Side-chain swaps in a nanobody against polynucleotide kinase

The target is polynucleotide kinase from Pseudomonadota: MTVVPCDLRLSPLNHTWVLDFDGTLVRHNGHKRGEDEWLPGALEFLRSIPEGDLVILLTAREETYRERTEAFIRAAGVRVDAVHFNVPMGERILINDTKPSGLTCAHAVAPTRDEGLEGLRIVIDP

The starting nanobody, numbered sequentially along its chain, is: QVQLQESGGGLVQAGGSLRLSCAASGFTIRISSLGWYRQAPGKEREFVAWIVSEARINYADSVKGRFTISRDNAKNTVYLQMNSLKPEDTAVYYCARATGRDDDIEKYWGQGTQVTVSS

Computed backbone of the complex, before any changes:
């Protein structure tokens, strides 16, 4: 299968990143096997997030996995500003108006489970 | 008071190099988004280079490979290293900051610095 690059074109303003965990940043269900593993490009992506951006993690993992999950993230030295556990298993829906300038303020990227983020390319459009 | 103060412009022969500086005051560039535009006589202001962080840099196609944008957060200064200059690069170069106002994007401009490239 040929991986097609996904270009995310963003303004130069600071952004809010709302990220899934299992299947997106780490191999799906590693916590149930006691072996979390970062997916390709996930750490590079997290480390590339500008200091002025907000990073929110949403995970369906149960609270019993909180300590283990947070320790795994902390060990990698990456910044996550908030983590919400026990999120429902269904779709996650972002609703945000378009700015008067025409700037789109709602974006969604849906990588294939466990393929990681190497195909994601962020382009600042000033 | 927010200010952007450009320096480093001048006259240079084609093929030469210049380094522009944009000293910022009244805000910290570490959490801000800044860059360079230029305007030649009789033309509209055009994008040159932009930096949000070291991992988030964009260049106009006309300058890729010749110009490098960088920043020094400790000095609160953004730089534009211009190599292999061409007469077509002659322009007033403006430092710009992107910010939000009234929940929309807005650019604040410095006063500009003249770059003249002689053939």
């Amino acid at each position: 299968m040929t991986v097609v690059p996904c270009d995310l074109r963003l303004s130069p303003l600071n952004h809010t990143w709302v990220l899934d965990f299992d299947g997106t940043l780490v191999r799906h269900n590693g916590h149930k096997r006691g072996e979390d593993e970062w997916l390709p490009g996930a750490l590079e992506f997290l480390r590339s997030i500008p200091e002025g951006d907000l990073v929110i993690l949403l995970t369906a993992r149960e609270e019993t996995y909180r300590e283990r999950t947070e320790a795994f993230i902390r060990a990698a030295g990456v910044r996550v500003d908030a983590v919400h556990f026990n999120v429902p298993m269904g779709e996650r829906i972002l609703i945000n108006d378009t700015k008067p300038s025409g700037l789109t303020c709602a974006h969604a990227v849906a990588p294939t489970r466990d393929e990681g983020l190497e195909g994601l390319r962020i382009v600042i459009d000033p | 008071q927010v200010q952007l103060q450009e320096s480093g412009g001048g006259l240079v022969q084609a093929g030469g190099s210049l380094r522009l500086s944009c000293a910022a005051s009244g805000f910290t560039i570490r959490i801000s988004s800044l860059g360079w535009y230029r305007q030649a006589p009789g033309k509209e202001r055009e994008f040159v280079a932009w930096i949000v962080s070291e991992a988030r840099i964009n260049y106009a196609d006309s300058v890729k490979g010749r110009f490098t944008i960088s920043r020094d957060n400790a000095k609160n200064t953004v730089y534009l290293q211009m190599n292999s200059l061409k007469p077509e690069d002659t322009a007033v170069y403006y430092c710009a900051r992107a910010t939000g106002r009234d929940d929309d994007i807005e650019k604040y401009w410095g006063q500009g610095t003249q770059v003249t490239v002689s053939s």

All structures and binding effects described here are computed predictions, not measurements.

The first variant combines V52Y in CDR2 with G100A in CDR3. It is predicted to be helpful and becomes the working design. Val52 rests against the target's Pro50 and Ile124. Tyr52 keeps both, reaches Pro12, Asn14, His15 and Asp53, and hydrogen-bonds to His15, Asp53 and the backbone of Leu13 and His15. A ring with a polar tip seems to suit this mixed surface. Binder position 100 only grazes target Leu13 either way, though the swaps are not tested separately.

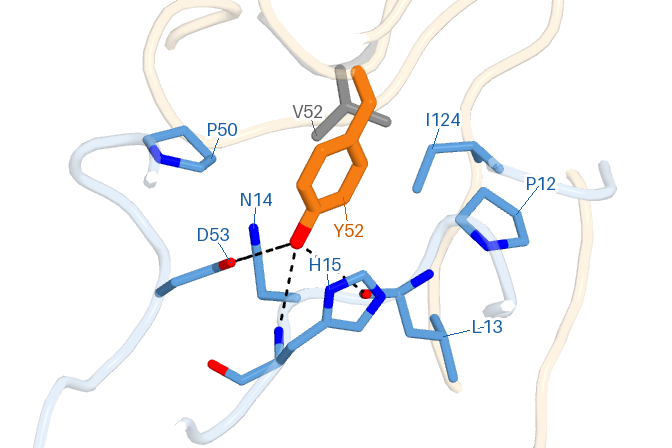
V52Y, with the old side chain in gray, the new one in orange and target residues including Pro12, His15, Asp53 and Ile124 in blue. Throughout, dashed lines are the polar contacts of just the one model drawn; the text counts only contacts that most of the models share.

S53N, in CDR2, is predicted to be harmful and is dropped. Ser53 sits snugly against target Pro50, whereas Asn53 only skims the stretch from Arg47 to Pro50. Contacts shift elsewhere too, with binder Ile31, Ser33 and Trp50 each losing some packing. The longer amide may fit poorly enough to nudge the whole nanobody.

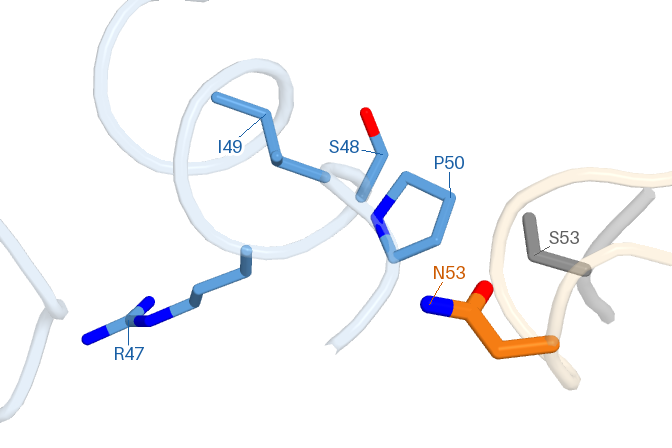
S53N beside target Arg47, Ser48, Ile49 and Pro50.

Pairing S33Y in CDR1 with D103Y in CDR3 is predicted to be harmful, so the working design stays. Ser33 touches target Pro12 and hydrogen-bonds to its backbone, while the backbone of binder Asp103 bonds to target Lys99. The variant yields no reliable bound structure, so crowding by a new ring is only a possible explanation.

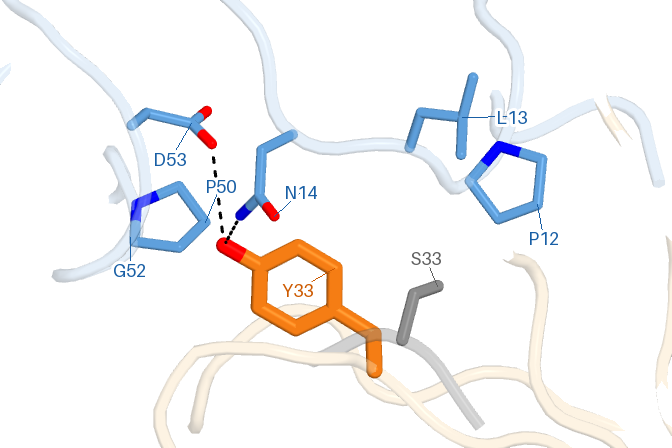
S33Y with target residues including Pro12, Leu13 and Asn14.

Y52I is predicted to be harmful, and tyrosine stays in CDR2. Ile52 still meets the target's nonpolar Pro12, Pro50 and Ile124. Its shorter side chain has no hydroxyl, however, and the hydrogen bonds to Leu13, His15 and Asp53 vanish, which probably contributes to the setback.

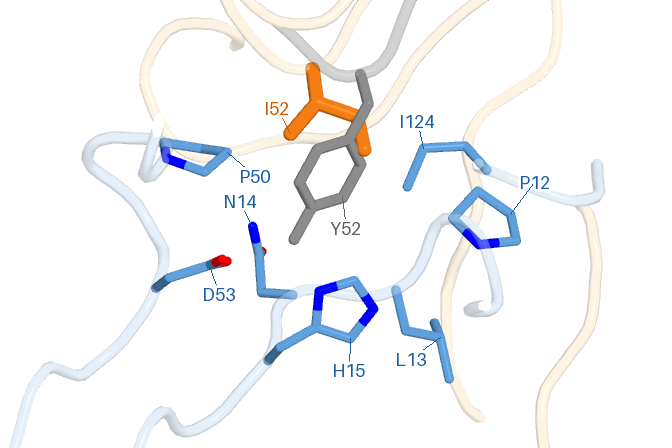
Y52I among target residues including Pro12, His15, Pro50 and Ile124.

Together, I31P in CDR1 and D104W in CDR3 are predicted to be very harmful, and neither is kept. Ile31 lies against target Glu51 and Gly52 and bonds through its backbone to Asn14. Binder Asp104 hydrogen-bonds to target Ser101. Proline restricts the backbone and removes its NH, while tryptophan replaces a small acid with a bulky ring. Either could hurt, but the modelled complex is too uncertain to show how.

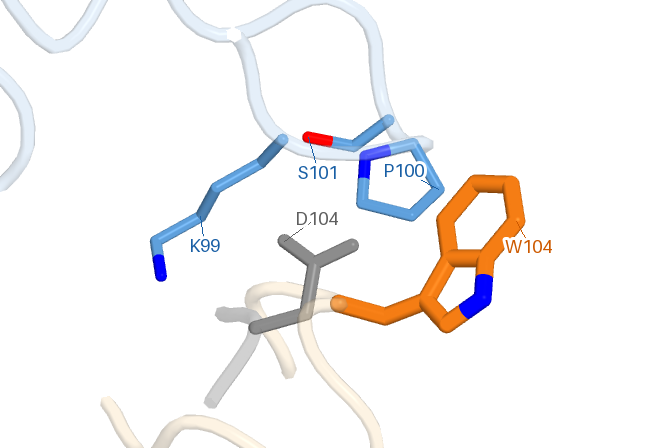
D104W beside target Lys99, Pro100 and Ser101.

The CDR2 swaps Y52W and R56G are predicted to be strongly harmful and are discarded. Arg56 hydrogen-bonds to Ser48 in a target helix and lays its long chain on the strand residues Ile122 and Ile124. Glycine has no side chain for either job, and tryptophan may not fit where Tyr52 does. No dependable binding arrangement emerges to separate these explanations.

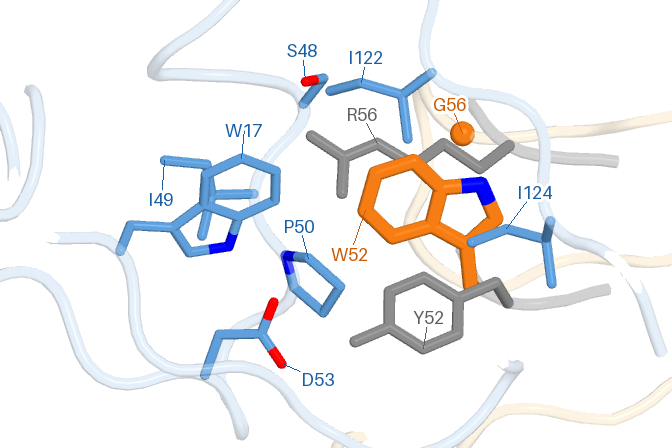
Y52W and R56G with target residues including Ser48, Pro50, Ile122 and Ile124.

N58S in CDR2 with K107Y in CDR3 is predicted to be helpful, and both join the working design. Ser58 preserves the hydrogen bond that Asn58 makes to the backbone of target Ile124. Lys107 only brushes target Pro126, whereas Tyr107 settles against Pro12. Aromatic rings often pack well on proline, which offers a plausible reason, although the gain belongs to the pair.

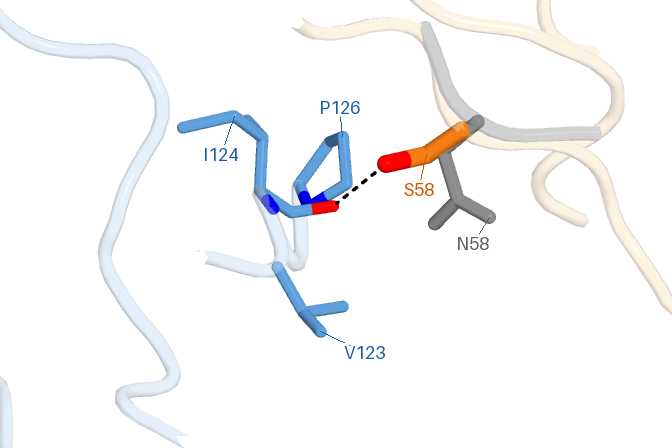
N58S beside target Val123, Ile124 and Pro126.

A variant carrying Y52L and S58G, both in CDR2, is predicted to be harmful and is set aside. Leu52 retains packing on target Pro12, Pro50 and Ile124 but none of tyrosine's hydrogen bonds. Gly58 gives up the bond to the backbone of target Ile124 and makes no lasting contact. Both positions thus lose their polar attachments at once.

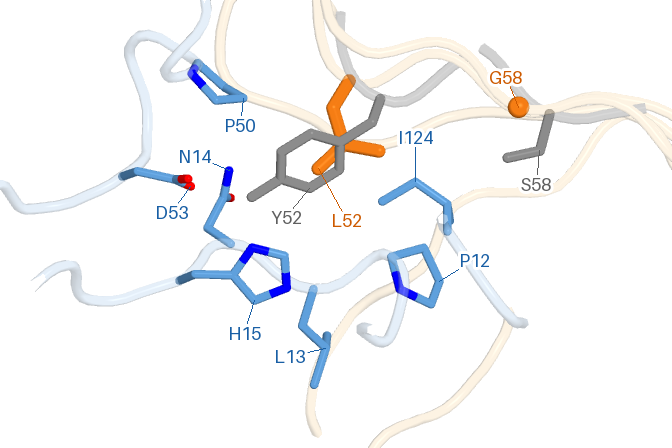
Y52L and S58G with target residues including Pro12, Pro50 and Ile124.

On its own, S33G is predicted to be harmful, so serine remains in CDR1. Gly33 loses both the packing and the hydrogen bond at target Pro12, and binder Tyr52 loses its bond to the backbone of target His15. Serine's small hydroxyl-bearing side chain appears to help seat this target loop.

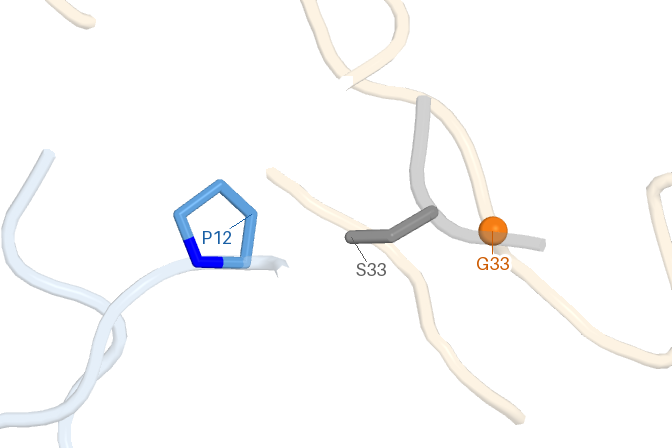
S33G beside target Pro12.

W50M in CDR2 and T99R in CDR3 are together predicted to be very harmful and are not carried forward. Met50 touches target Pro12 and Pro126 just as Trp50 does, and Arg99, like Thr99, hardly reaches target Leu13. The contacts do not explain so large a loss.

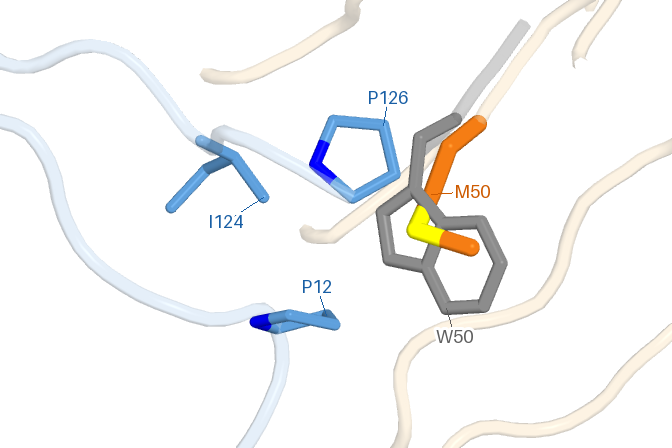
W50M with target Pro12, Ile124 and Pro126.

Combining S33M in CDR1 with A98V in CDR3 is predicted to be strongly harmful, leaving the working design unchanged. Binder Ser33 and Ala98 both lie against target Pro12. Both swaps add bulk there, and methionine also removes serine's hydroxyl. Crowding is a reasonable guess, but the variant cannot be placed on the target with confidence.

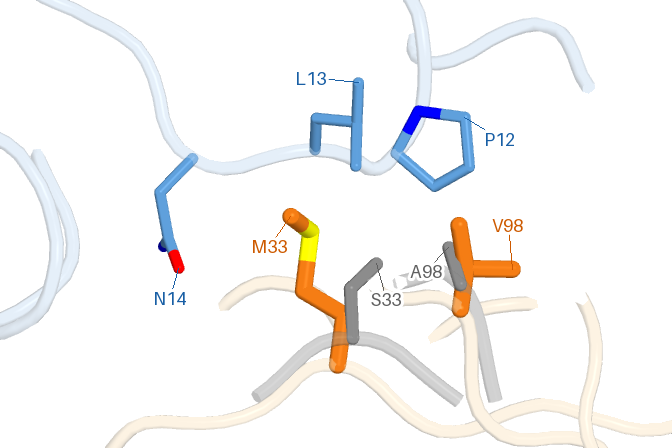
S33M and A98V beside target Pro12, Leu13 and Asn14.

Y52L with S58N is predicted to be harmless but brings no gain, so the working design stands. Leu52 keeps only target Pro50 from tyrosine's contacts, while Asn58 maintains the bond to the backbone of target Ile124. Binder Trp50 and Arg56 gain contacts that may compensate. Tyrosine is therefore not indispensable. This variant differs from the earlier leucine variant only in having asparagine instead of glycine at 58, which suggests that the hydrogen bond there matters.

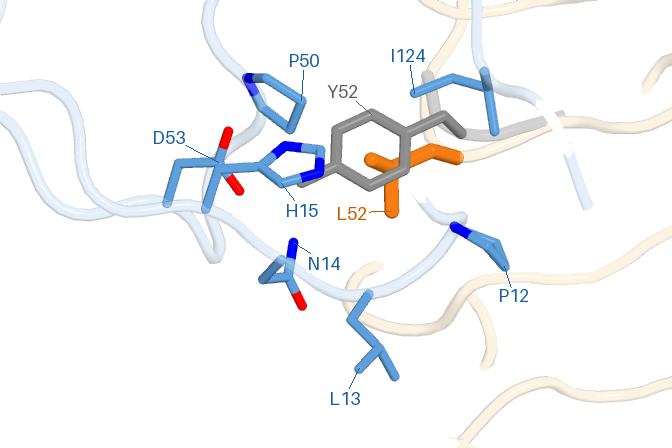
Y52L among target residues including His15, Pro50 and Asp53.

The pair Y52I and A98V is predicted to be harmful and is dropped. Ile52 again retains nonpolar packing without tyrosine's hydrogen bonds. Val98 adds target Leu13 to alanine's contact with Pro12, but binder Tyr107 comes away from that proline. Since valine can be accommodated here, Met33 may have been the greater obstacle in the earlier A98V variant.

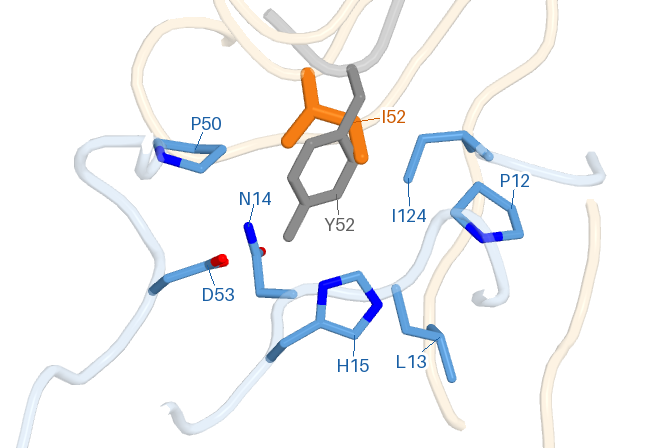
Y52I with target residues including Pro12, Leu13, Pro50 and Ile124.

D104N, in CDR3, is predicted to be harmful, and aspartate is retained. Asp104 nestles against target Lys99 and Ser101, bonding to both the side chain and the backbone of Ser101. Asn104 keeps only the side-chain bond, and binder Tyr107 loses target Pro12. As the swap hardly changes size, the carboxylate's charge or its ability to accept hydrogen bonds probably matters.

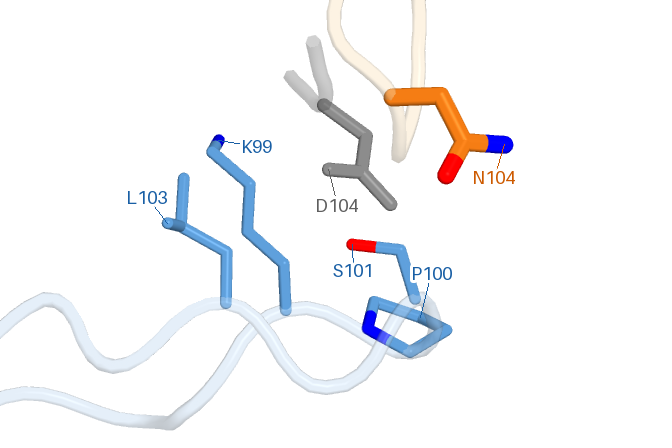
D104N beside target Lys99, Pro100, Ser101 and Leu103.

S58N in CDR2 with Y107R in CDR3 is predicted to be harmful, so neither is adopted. Asn58 bonds to the backbone of target Ile124 as serine does. Arg107 trades tyrosine's packing on target Pro12 for a hydrogen bond to the backbone of Pro126. That may be a poor exchange, though the accompanying swap prevents a firm assignment.

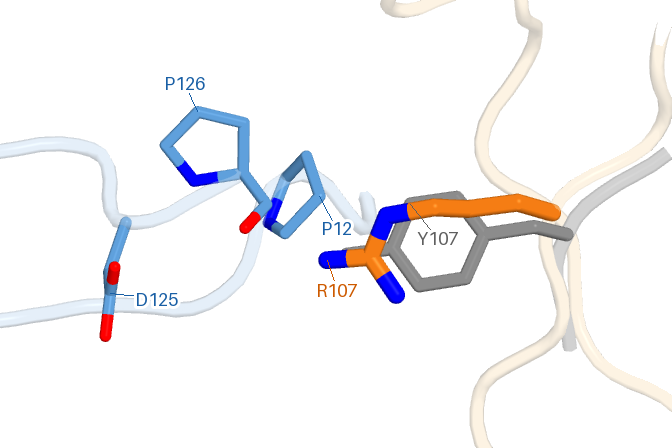
Y107R with target Pro12, Asp125 and Pro126.

Introducing A55N in CDR2 and D104W in CDR3 is predicted to be very harmful, and the variant is discarded. Asn55 rests on target Ser48 as alanine does. Trp104 loses aspartate's bonds to target Ser101 and scarcely meets Lys99, while binder Asp103 and Tyr107 also lose their holds. The large ring plausibly dislodges this part of CDR3.

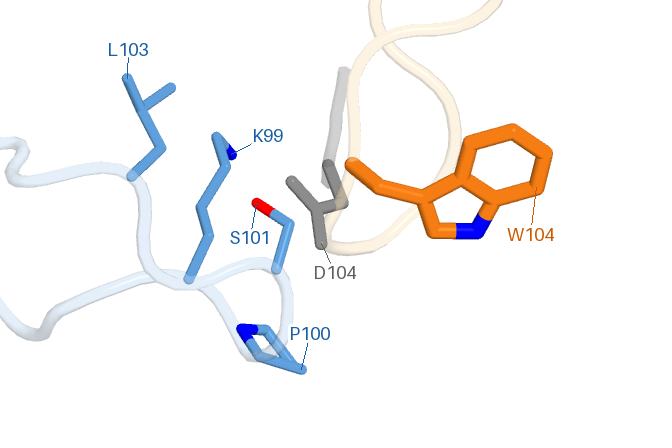
D104W with target Lys99, Pro100, Ser101 and Leu103.

I29F, in CDR1, is predicted to be helpful and enters the working design. Neither Ile29 nor Phe29 touches the target consistently, but the backbone of binder Ile31 picks up a hydrogen bond to target Asn14, also seen in an earlier working design. The benefit seems indirect, perhaps from the ring supporting the loop's shape.

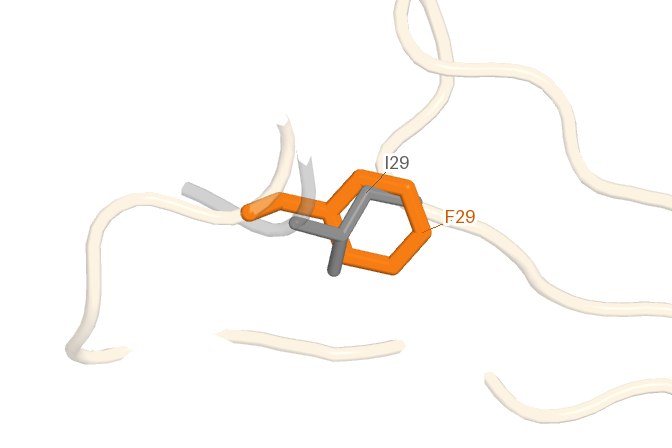
I29F, with no target residue close enough to be drawn.

W50T in CDR2 with D103Y in CDR3 is predicted to be helpful, and both are kept. Thr50 retains tryptophan's contact with target Pro126 and exchanges Pro12 for Ile124. Tyr103 loses the backbone bond to target Lys99 and only grazes it, while binder Tyr52 loses contacts at target Pro12, Leu13 and His15. These changes do not account for the gain. The tolerance of Tyr103 here does point to Tyr33 as the likelier problem in their earlier pairing.

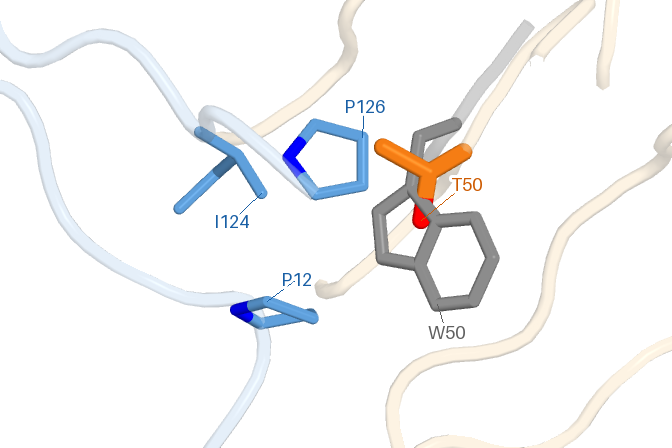
W50T beside target Pro12, Ile124 and Pro126.

This working design is the best overall. It carries I29F, W50T, V52Y, N58S, G100A, D103Y and K107Y, has a confidently modelled interface, and is predicted to bind far better than the start.

Its sequence is: QVQLQESGGGLVQAGGSLRLSCAASGFTFRISSLGWYRQAPGKEREFVATIYSEARISYADSVKGRFTISRDNAKNTVYLQMNSLKPEDTAVYYCARATARDYDIEYYWGQGTQVTVSS

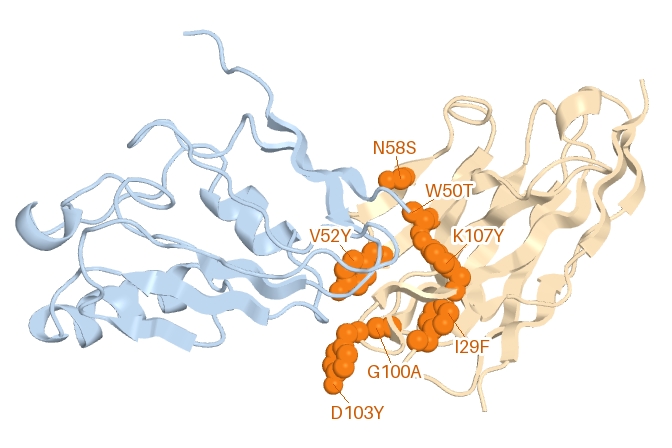
The whole final complex, with the target in pale blue, the binder in pale orange and the side chains that differ from the start as orange spheres.

The predictions favor a binder that surrounds target Pro12 with a small hydrogen-bonding Ser33, a compact Ala98, a nonpolar Ile105 and an aromatic Tyr107. In CDR2 they favor Tyr52, which combines packing on target Pro50 with bonds to Asn14 and Asp53, although leucine is tolerated in one setting. Alongside it belong a small Ser53, a long Arg56 reaching from target Ser48 to Ile122 and Ile124, and serine or asparagine at 58 to bond to the target strand. Binder Asp104 is preferred at target Ser101, and Phe29 appears to help from outside the interface. Thr50 and Tyr103 are supported only as a pair.

The predictions argue against glycine where a binder side chain supplies a hydrogen bond, as at 33, 58 and probably 56. They also disfavor isoleucine at 52, asparagine at 53 and loss of the acid at 104, and the paired swaps suggest avoiding bulky side chains at 33 and 104.